# Redesigning a minibinder against a transcription elongation factor

The target was a transcription elongation factor, or possibly one domain of it.

Target sequence: MVVDALGRVAEIGQQVAFGEANKGAHPLRIGTIVKVSDKTVTVEYERAPARWERRDLGMIKDTARRSSGAFVQVQS

Starting binder sequence: SEEEEEEEEEEAEEERLSPRALARRLRRLRARVDRMLARNGYSEDNPPKGGGEDYEQLNLLLKLFRMSLRRGDMRQARIYARASRRAMRRLQ

Computed backbone of the complex, before any changes:
């Protein structure tokens, strides 16, 4: 069972806040849970292109995988 | 138990804190995290590997605490303050 940082059960469709795993105080990202597995959730979100990516595409749809406690549901 | 009573007292105290006092609480928690990381040779640019999930959870909660204070949402600020305190205890 995967839960958020407040102990609430993770479900597909929930909007969540999370940070990047490897960058410490990285800005929050907001995304939607699209998959729940035994130990992680997969969150789909949008981000700006990196400087080595094509900038004319606008926002890029990406995914992140997070374990229990590494995200917080922000809308009911 | 003594631990449960201590927790109830801390929660009651947090409910009484003014916005300014909550902001001071946030700064103190942030500073404590920074000292803990530095003591173990970690930093924002070199976070813990393998054991970083507890740090990521605490950092996430502190960001949400700050955001709630900036928005003036004291109900959510107190929720995140409480969660941050609990997460800090797990790291110590």
């Amino acid at each position: 069972m995967v839960v958020d940082a407040l102990g609430r059960v993770a479900e597909i469709g929930q909007q969540v806040a999370f940070g990047e795993a490897n960058k410490g105080a990285h800005p929050l990202r907001i995304g939607t849970i699209v998959k729940v597995s035994d130990k992680t959730v997969t969150v789909e979100y949008e981000r700006a292109p990196a400087r080595w990516e094509r900038r004319d595409l606008g926002m890029i749809k990406d995914t992140a995988r997070r374990s229990s406690g590494a995200f917080v549901q922000v809308q009911s | 138990s003594e631990e449960e009573e201590e927790e109830e007292e801390e929660e009651a105290e947090e409910e009484r804190l003014s916005p300014r006092a909550l902001a001071r609480r946030l700064r103190r928690l942030r500073a404590r995290v920074d000292r803990m990381l530095a003591r173990n040779g970690y930093s924002e640019d070199n976070p813990p590997k393998g054991g970083g999930e507890d740090y990521e959870q605490l950092n996430l909660l502190l960001k949400l605490f700050r955001m709630s204070l900036r928005r003036g949402d004291m109900r959510q600020a107190r929720i995140y303050a409480r969660a941050s305190r609990r997460a800090m205890r797990r790291l110590q």

All structures and binding outcomes described here were computed, and none was measured.

## 1. Leucine 60 to arginine

The binder's Leu60, on helix 3, rested against the target's Phe18, Phe71 and Val72. With arginine in its place, the mutant came out far behind the starting design in the prediction. No reliable bound arrangement emerged, probably because a charged group is costly to bury among nonpolar side chains.

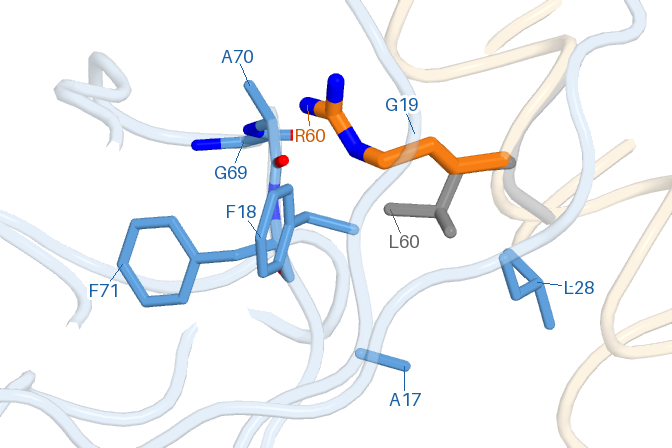
Leucine 60 (gray) to arginine (orange), overlaid on the earlier pose, with target residues including Phe18 and Phe71 in blue. Dashes in these pictures mark polar contacts in a single prediction; some don't hold up in repeat predictions, and the text doesn't count them.

## 2. Leucine 60 to valine

The same leucine, with its contacts to the target's Phe18, Phe71 and Val72, was replaced by valine. This mutant also fell far behind in the prediction and could not be placed with confidence. Valine is nonpolar but shorter and branched nearer the backbone, which suggests that reach and shape mattered too.

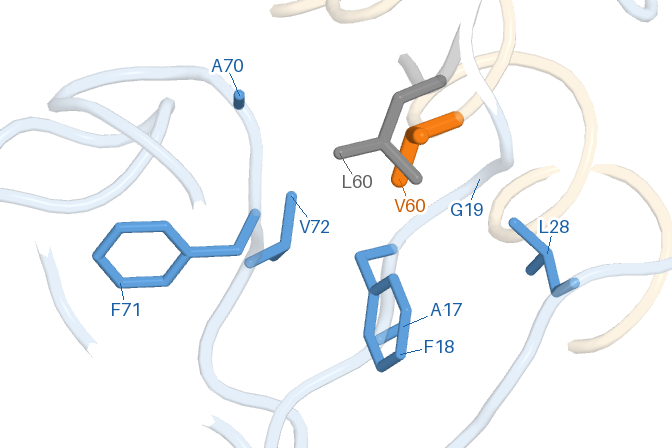
Leucine 60 to valine, beside the target's Phe18, Phe71 and Val72.

## 3. Glutamate 44 to glycine

Glu44, in a binder loop, only grazed the target's Lys23, Gly24 and Ala25. The prediction put the glycine mutant about level with the parent sequence, meaning the best design so far, which was retained. Gly44 made no lasting target contact, so the glutamate's light touch had probably contributed little.

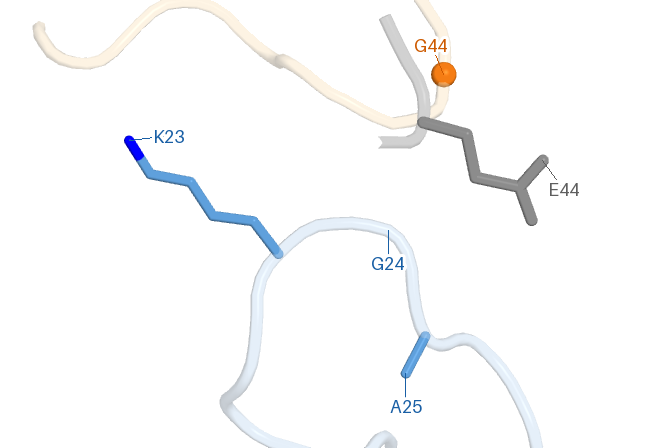
Glutamate 44 to glycine, near the target's Lys23, Gly24 and Ala25.

## 4. Alanine 83 to tyrosine

On the binder's helix 4, Ala83 lay just within reach of the target's Leu6. Tyrosine left the prediction essentially unchanged and was not kept. It did settle against Leu6, but an added contact need not improve a design.

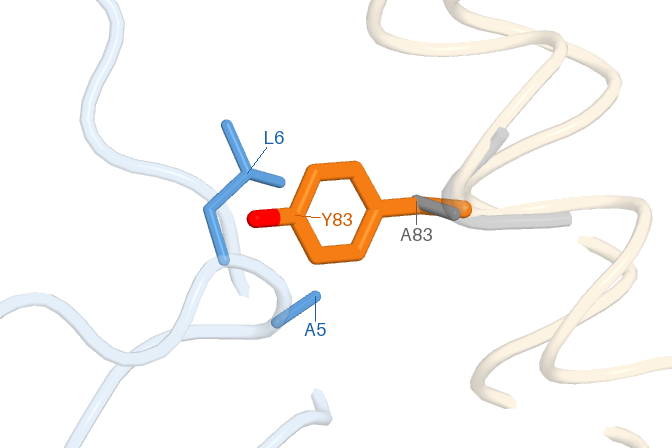
Alanine 83 to tyrosine, with the target's Ala5 and Leu6.

## 5. Asparagine 40 to glutamine

Asn40, on the binder's helix 2, had no persistent contact with the target. The glutamine mutant came out ahead in the prediction and became the parent sequence. Gln40, the same amide on a longer chain, did not engage the target either, so the contacts do not explain the gain.

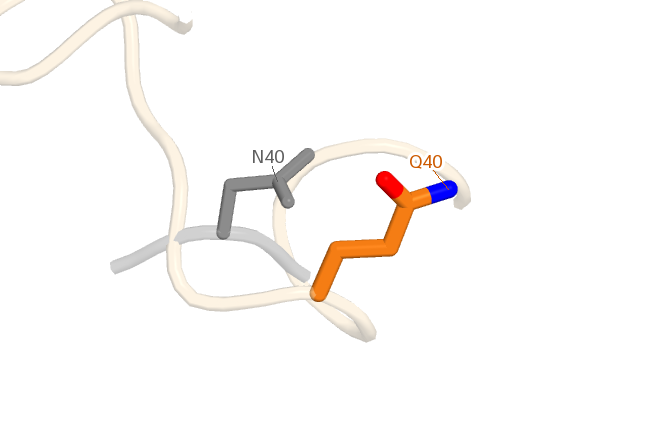
Asparagine 40 to glutamine, with the old binder overlaid on the new pose and no target residue near enough to draw.

## 6. Leucine 61 to aspartate

The binder's Leu61, on helix 3, leaned on the target's Ala5. Aspartate sent the mutant far behind in the prediction, with no convincing complex. A short carboxylate would probably give up water here without finding a compensating partner, and aspartate also tends to destabilize helices.

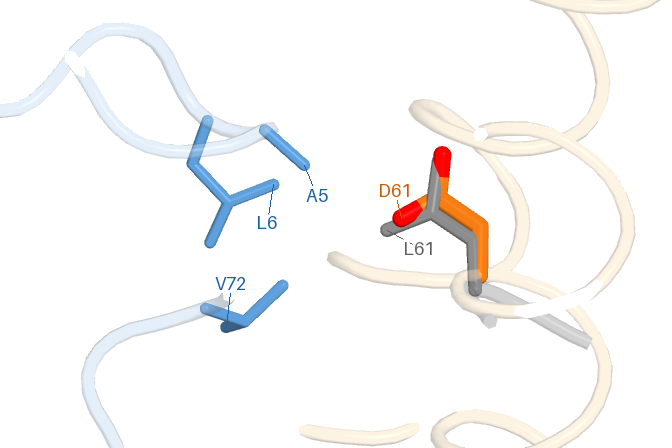
Leucine 61 to aspartate, overlaid on the earlier pose beside the target's Ala5, Leu6 and Val72.

## 7. Leucine 64 to phenylalanine

A turn further along helix 3, the binder's Leu64 met the target's Leu28 and Val72. In the prediction, the phenylalanine mutant landed far behind the parent sequence. Its position on the target was uncertain. Since both side chains are nonpolar, the likelier problem was fitting a rigid ring into limited space.

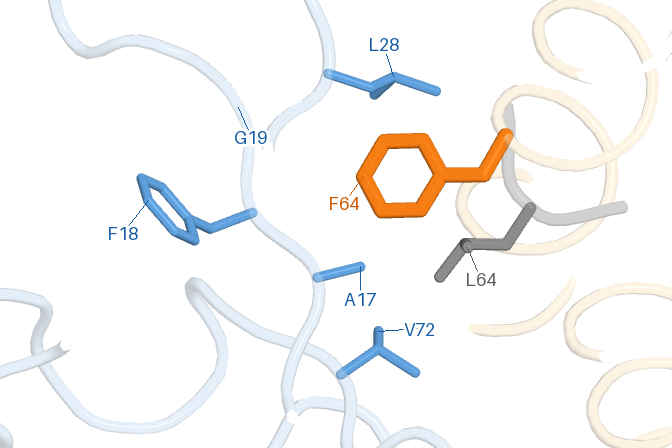
Leucine 64 to phenylalanine, among the target's Ala17, Leu28 and Val72.

## 8. Leucine 60 to phenylalanine

Phenylalanine next replaced the binder's Leu60, which lay on the target's Phe18, Phe71 and Val72. The mutant came out behind in the prediction. The ring kept those partners and added the target's Ala5 and Ala70, but the binder's Tyr80 lost the target's Val72. The binder's Gln57 also stopped packing against target Ala5, and its hydrogen bond moved from the backbone of target Gly69 to that of Ala5. The extra bulk seems to have disturbed the surrounding fit.

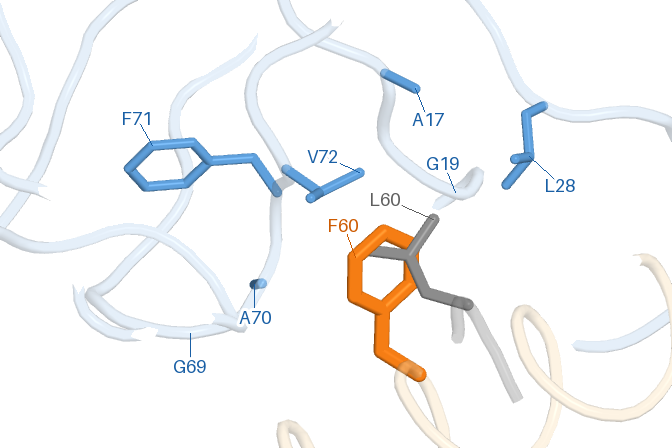
Leucine 60 to phenylalanine, with the target's Gly69, Ala70, Phe71 and Val72.

## 9. Glutamate 56 to isoleucine

Glu56, on the binder's helix 3, had no regular partner on the target. Isoleucine moved the mutant ahead in the prediction and was carried forward with Gln40. Ile56 only brushed the target's Ala70, so the benefit may have come as much from removing a charge at the interface edge as from new packing.

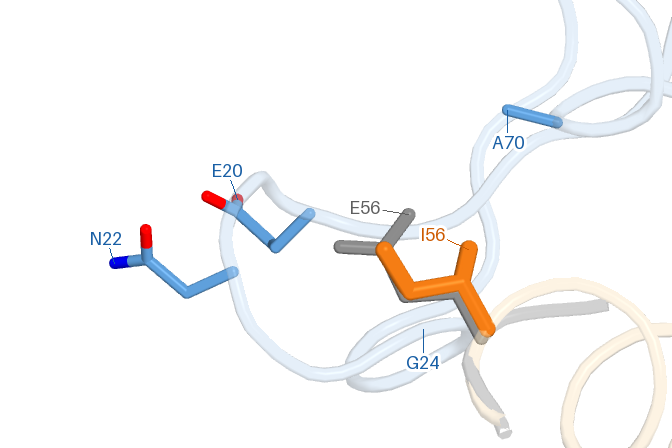
Glutamate 56 to isoleucine, near the target's Glu20, Asn22, Gly24 and Ala70.

## 10. Glutamate 44 to aspartate and leucine 64 to glutamate

In the current parent sequence, loop residue Glu44 had no stable target contact, while Leu64 sat against the target's Ala17 and Val72. Together the replacements left the mutant far behind in the prediction, without a dependable binding pose. A charge at the nonpolar site of binder position 64 is the likelier cause, although neither replacement was tested alone.

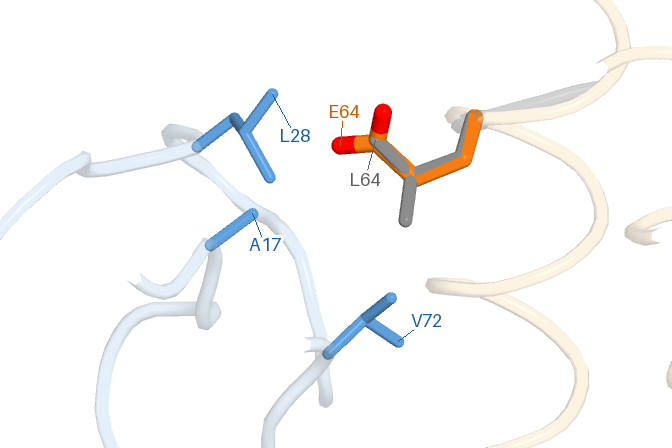
Leucine 64 to glutamate, overlaid on the earlier pose with the target's Ala17, Leu28 and Val72.

## 11. Glutamine 57 to arginine

The binder's Gln57, on helix 3, touched the target's Ala5 and hydrogen-bonded to the backbone of target Gly69. Arginine came out roughly even in the prediction, and the parent sequence stood. Arg57 kept the Ala5 contact without the hydrogen bond, suggesting that this bond was dispensable.

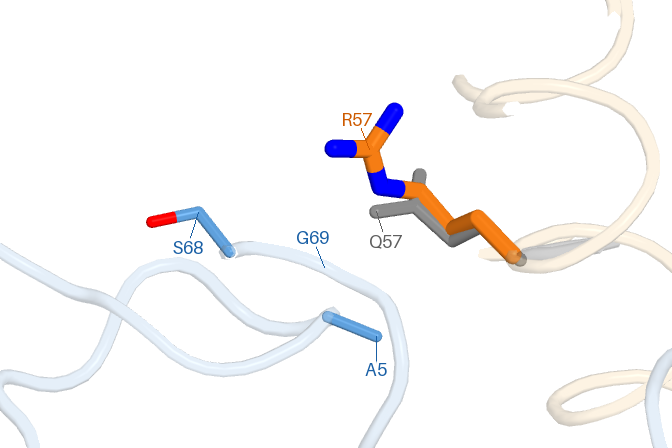
Glutamine 57 to arginine, beside the target's Ala5, Ser68 and Gly69.

## 12. Isoleucine 56 to serine and methionine 67 to tyrosine

On the binder's helix 3, Ile56 lightly touched the target's Ala70, and Met67 rested on the target's Leu28. The prediction placed this double mutant far behind. Ser56 grazed target Gly24 and Tyr67 held no consistent contact, although the binder's Tyr80 gained target Leu6. Losing the methionine's packing, the isoleucine's benefit or both could account for the drop.

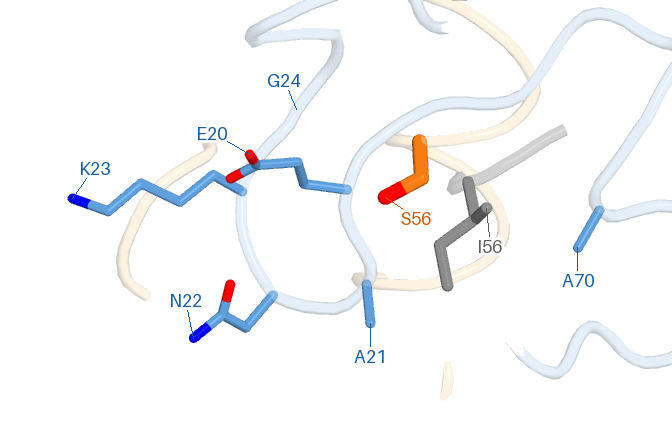
Isoleucine 56 to serine, near the target's Glu20 through Gly24 and Ala70.

## 13. Glutamine 57 to glutamate

Glutamate replaced the binder's Gln57, which contacted the target's Ala5 and the backbone of target Gly69. This mutant came out far behind in the prediction, and no trustworthy pose was found. Glutamate cannot donate a side-chain hydrogen bond, but arginine had lost the Gly69 bond harmlessly. The better explanation may be a negative charge close to the target's backbone carbonyls.

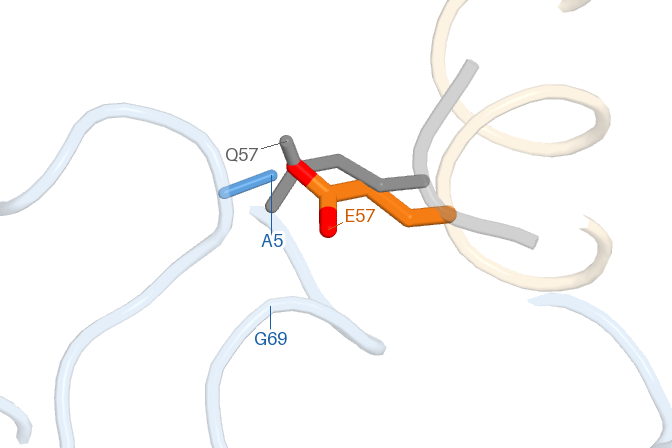
Glutamine 57 to glutamate, with the target's Ala5 and Gly69.

## 14. Methionine 67 to tryptophan

The binder's Met67, in contact with the target's Leu28, was now replaced on its own. Tryptophan fell behind the parent sequence in the prediction. Like tyrosine before it, Trp67 found no steady hold on the target. Flexible methionine can probably follow this surface in a way that broad rings cannot.

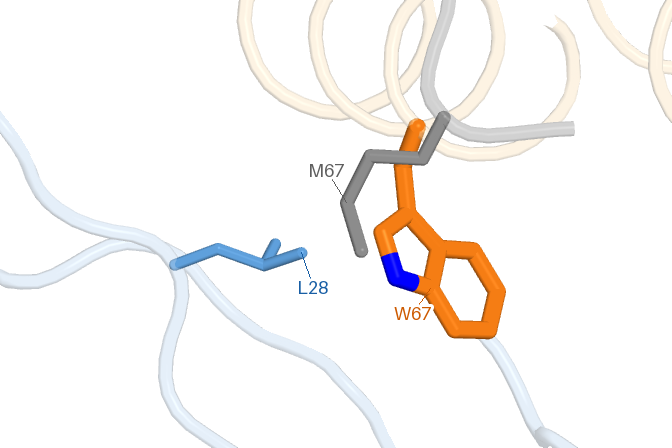
Methionine 67 to tryptophan, beside the target's Leu28.

## 15. Leucine 64 to valine and aspartate 73 to glutamine

The binder's Leu64 lay against the target's Ala17 and Val72, whereas Asp73, in a binder loop, had no lasting target contact. The pair came out ahead in the prediction, and both entered the parent sequence.

Val64 met the target's Leu28 and Val72, and the binder's Gln73 just reached target Gln75. The binder's Leu60, Met67 and Gln76 gained the target's Ala70, Ile30 and Gln75, respectively, while its Gln57 lost the bond to target Gly69 and its Tyr80 left target Val72. A smaller residue at 64 may have let the helix settle differently, but the credit cannot be assigned to either replacement.

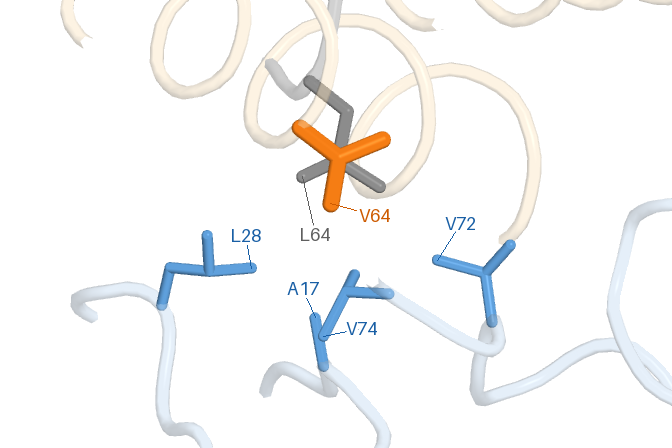
Leucine 64 to valine, among the target's Ala17, Leu28, Val72 and Val74.

## 16. Lysine 63 to threonine

Lys63, on the binder's helix 3, hydrogen-bonded to the backbone of the target's His26 and lay along target Leu28. With threonine, the mutant dropped behind in the prediction. Thr63 kept Leu28 but not the hydrogen bond. The salt bridge from binder Asp45 to target Lys23 also disappeared, as did the contacts of binder Met67 and Gln76 with target Ile30 and Gln75. Lysine's long reach may have steadied the wider interface.

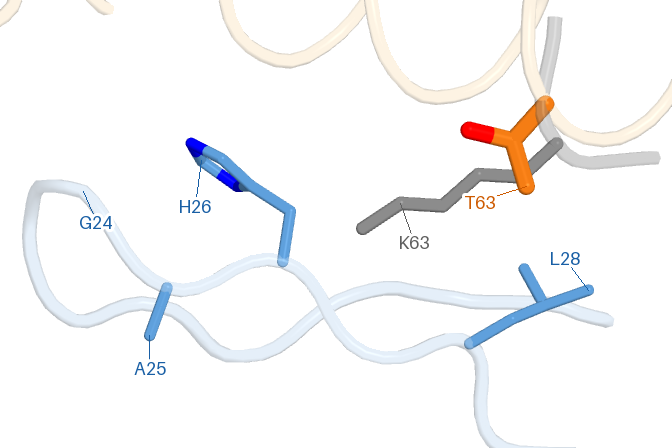
Lysine 63 to threonine, near the target's Ala25, His26 and Leu28.

## 17. Glutamine 57 to arginine and lysine 63 to threonine

The binder's Gln57 now rested on the target's Gly69, while its Lys63 engaged the target's His26 and Leu28. Replacing both put the mutant behind in the prediction. Arg57 touched target Ala5 and Gly69 and hydrogen-bonded to the Ala5 backbone, and Thr63 met target Ala25 and Leu28. The contacts lost with threonine alone were lost again, so arginine apparently could not compensate.

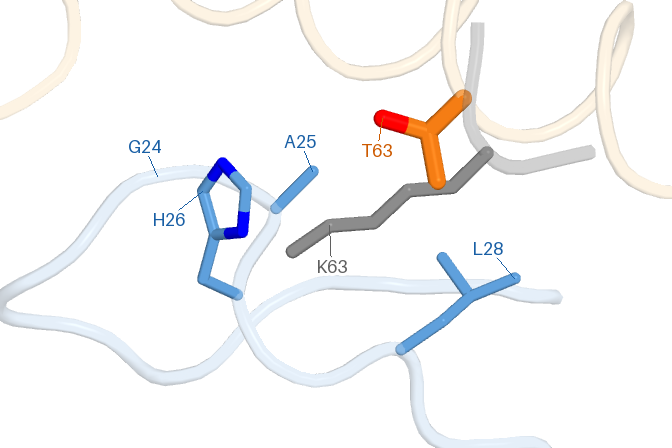
Lysine 63 to threonine in the double mutant, with the target's Gly24, Ala25, His26 and Leu28.

## 18. Alanine 83 to glycine

The binder's Ala83, on helix 4, still only skimmed the target's Leu6. In the prediction the glycine mutant came out ahead, and it was kept. Gly83 touched Leu6 just as lightly, but binder Leu61 gained that target residue as binder Ile79 lost it, and binder Tyr80 regained target Val72. Glycine usually costs helix stability, so a favorable shift in nearby packing may have outweighed that cost. Simple crowding is a poor explanation, since tyrosine had been tolerated here earlier.

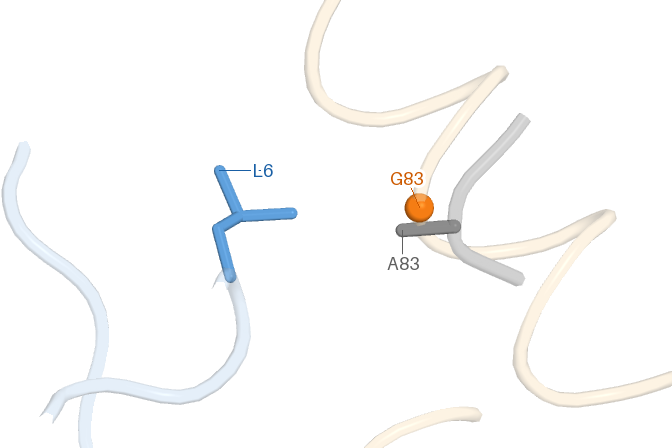
Alanine 83 to glycine, beside the target's Leu6.

## The resulting design

Mutant 18 was the best design, far ahead of the start in the prediction and with a confidently modelled interface. It carried asparagine 40 to glutamine, glutamate 56 to isoleucine, leucine 64 to valine, aspartate 73 to glutamine and alanine 83 to glycine.

Final binder sequence: SEEEEEEEEEEAEEERLSPRALARRLRRLRARVDRMLARQGYSEDNPPKGGGEDYIQLNLLLKVFRMSLRRGQMRQARIYARGSRRAMRRLQ

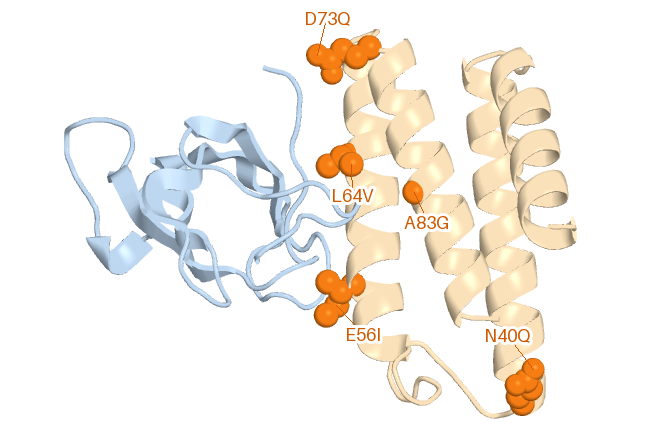
The whole final complex, with the target pale blue, the binder pale orange and the side chains that differ from the start as orange spheres.

## What this target wants from a binder

The predictions favored a helix presenting nonpolar, nonaromatic side chains of the right size. Binder position 60 did best with leucine against the target's Phe18, Phe71 and Val72, and position 61 with leucine against target Ala5 and Leu6. Position 64 suited valine or leucine beside target Leu28 and Val72, and position 67 suited methionine, which finally spanned target Leu28, Ile30 and Val74.

Around that core, the predictions favored lysine over threonine at binder position 63, glutamine or arginine at 57, and isoleucine over glutamate at 56. Glutamine at 40 and glycine at 83 helped with little or no direct contact. In the final model, binder Gln76 met target Gln75, and binder Tyr80 covered target Leu6 and Val72 while hydrogen-bonding to the backbone of target Gln73, though neither binder position was varied.

The predictions argued against the charges tried in the binder's core (arginine at 60, aspartate at 61 and probably glutamate at 64), as well as glutamate at 57, shortening to valine at 60, and aromatic rings at 60, 64 or 67.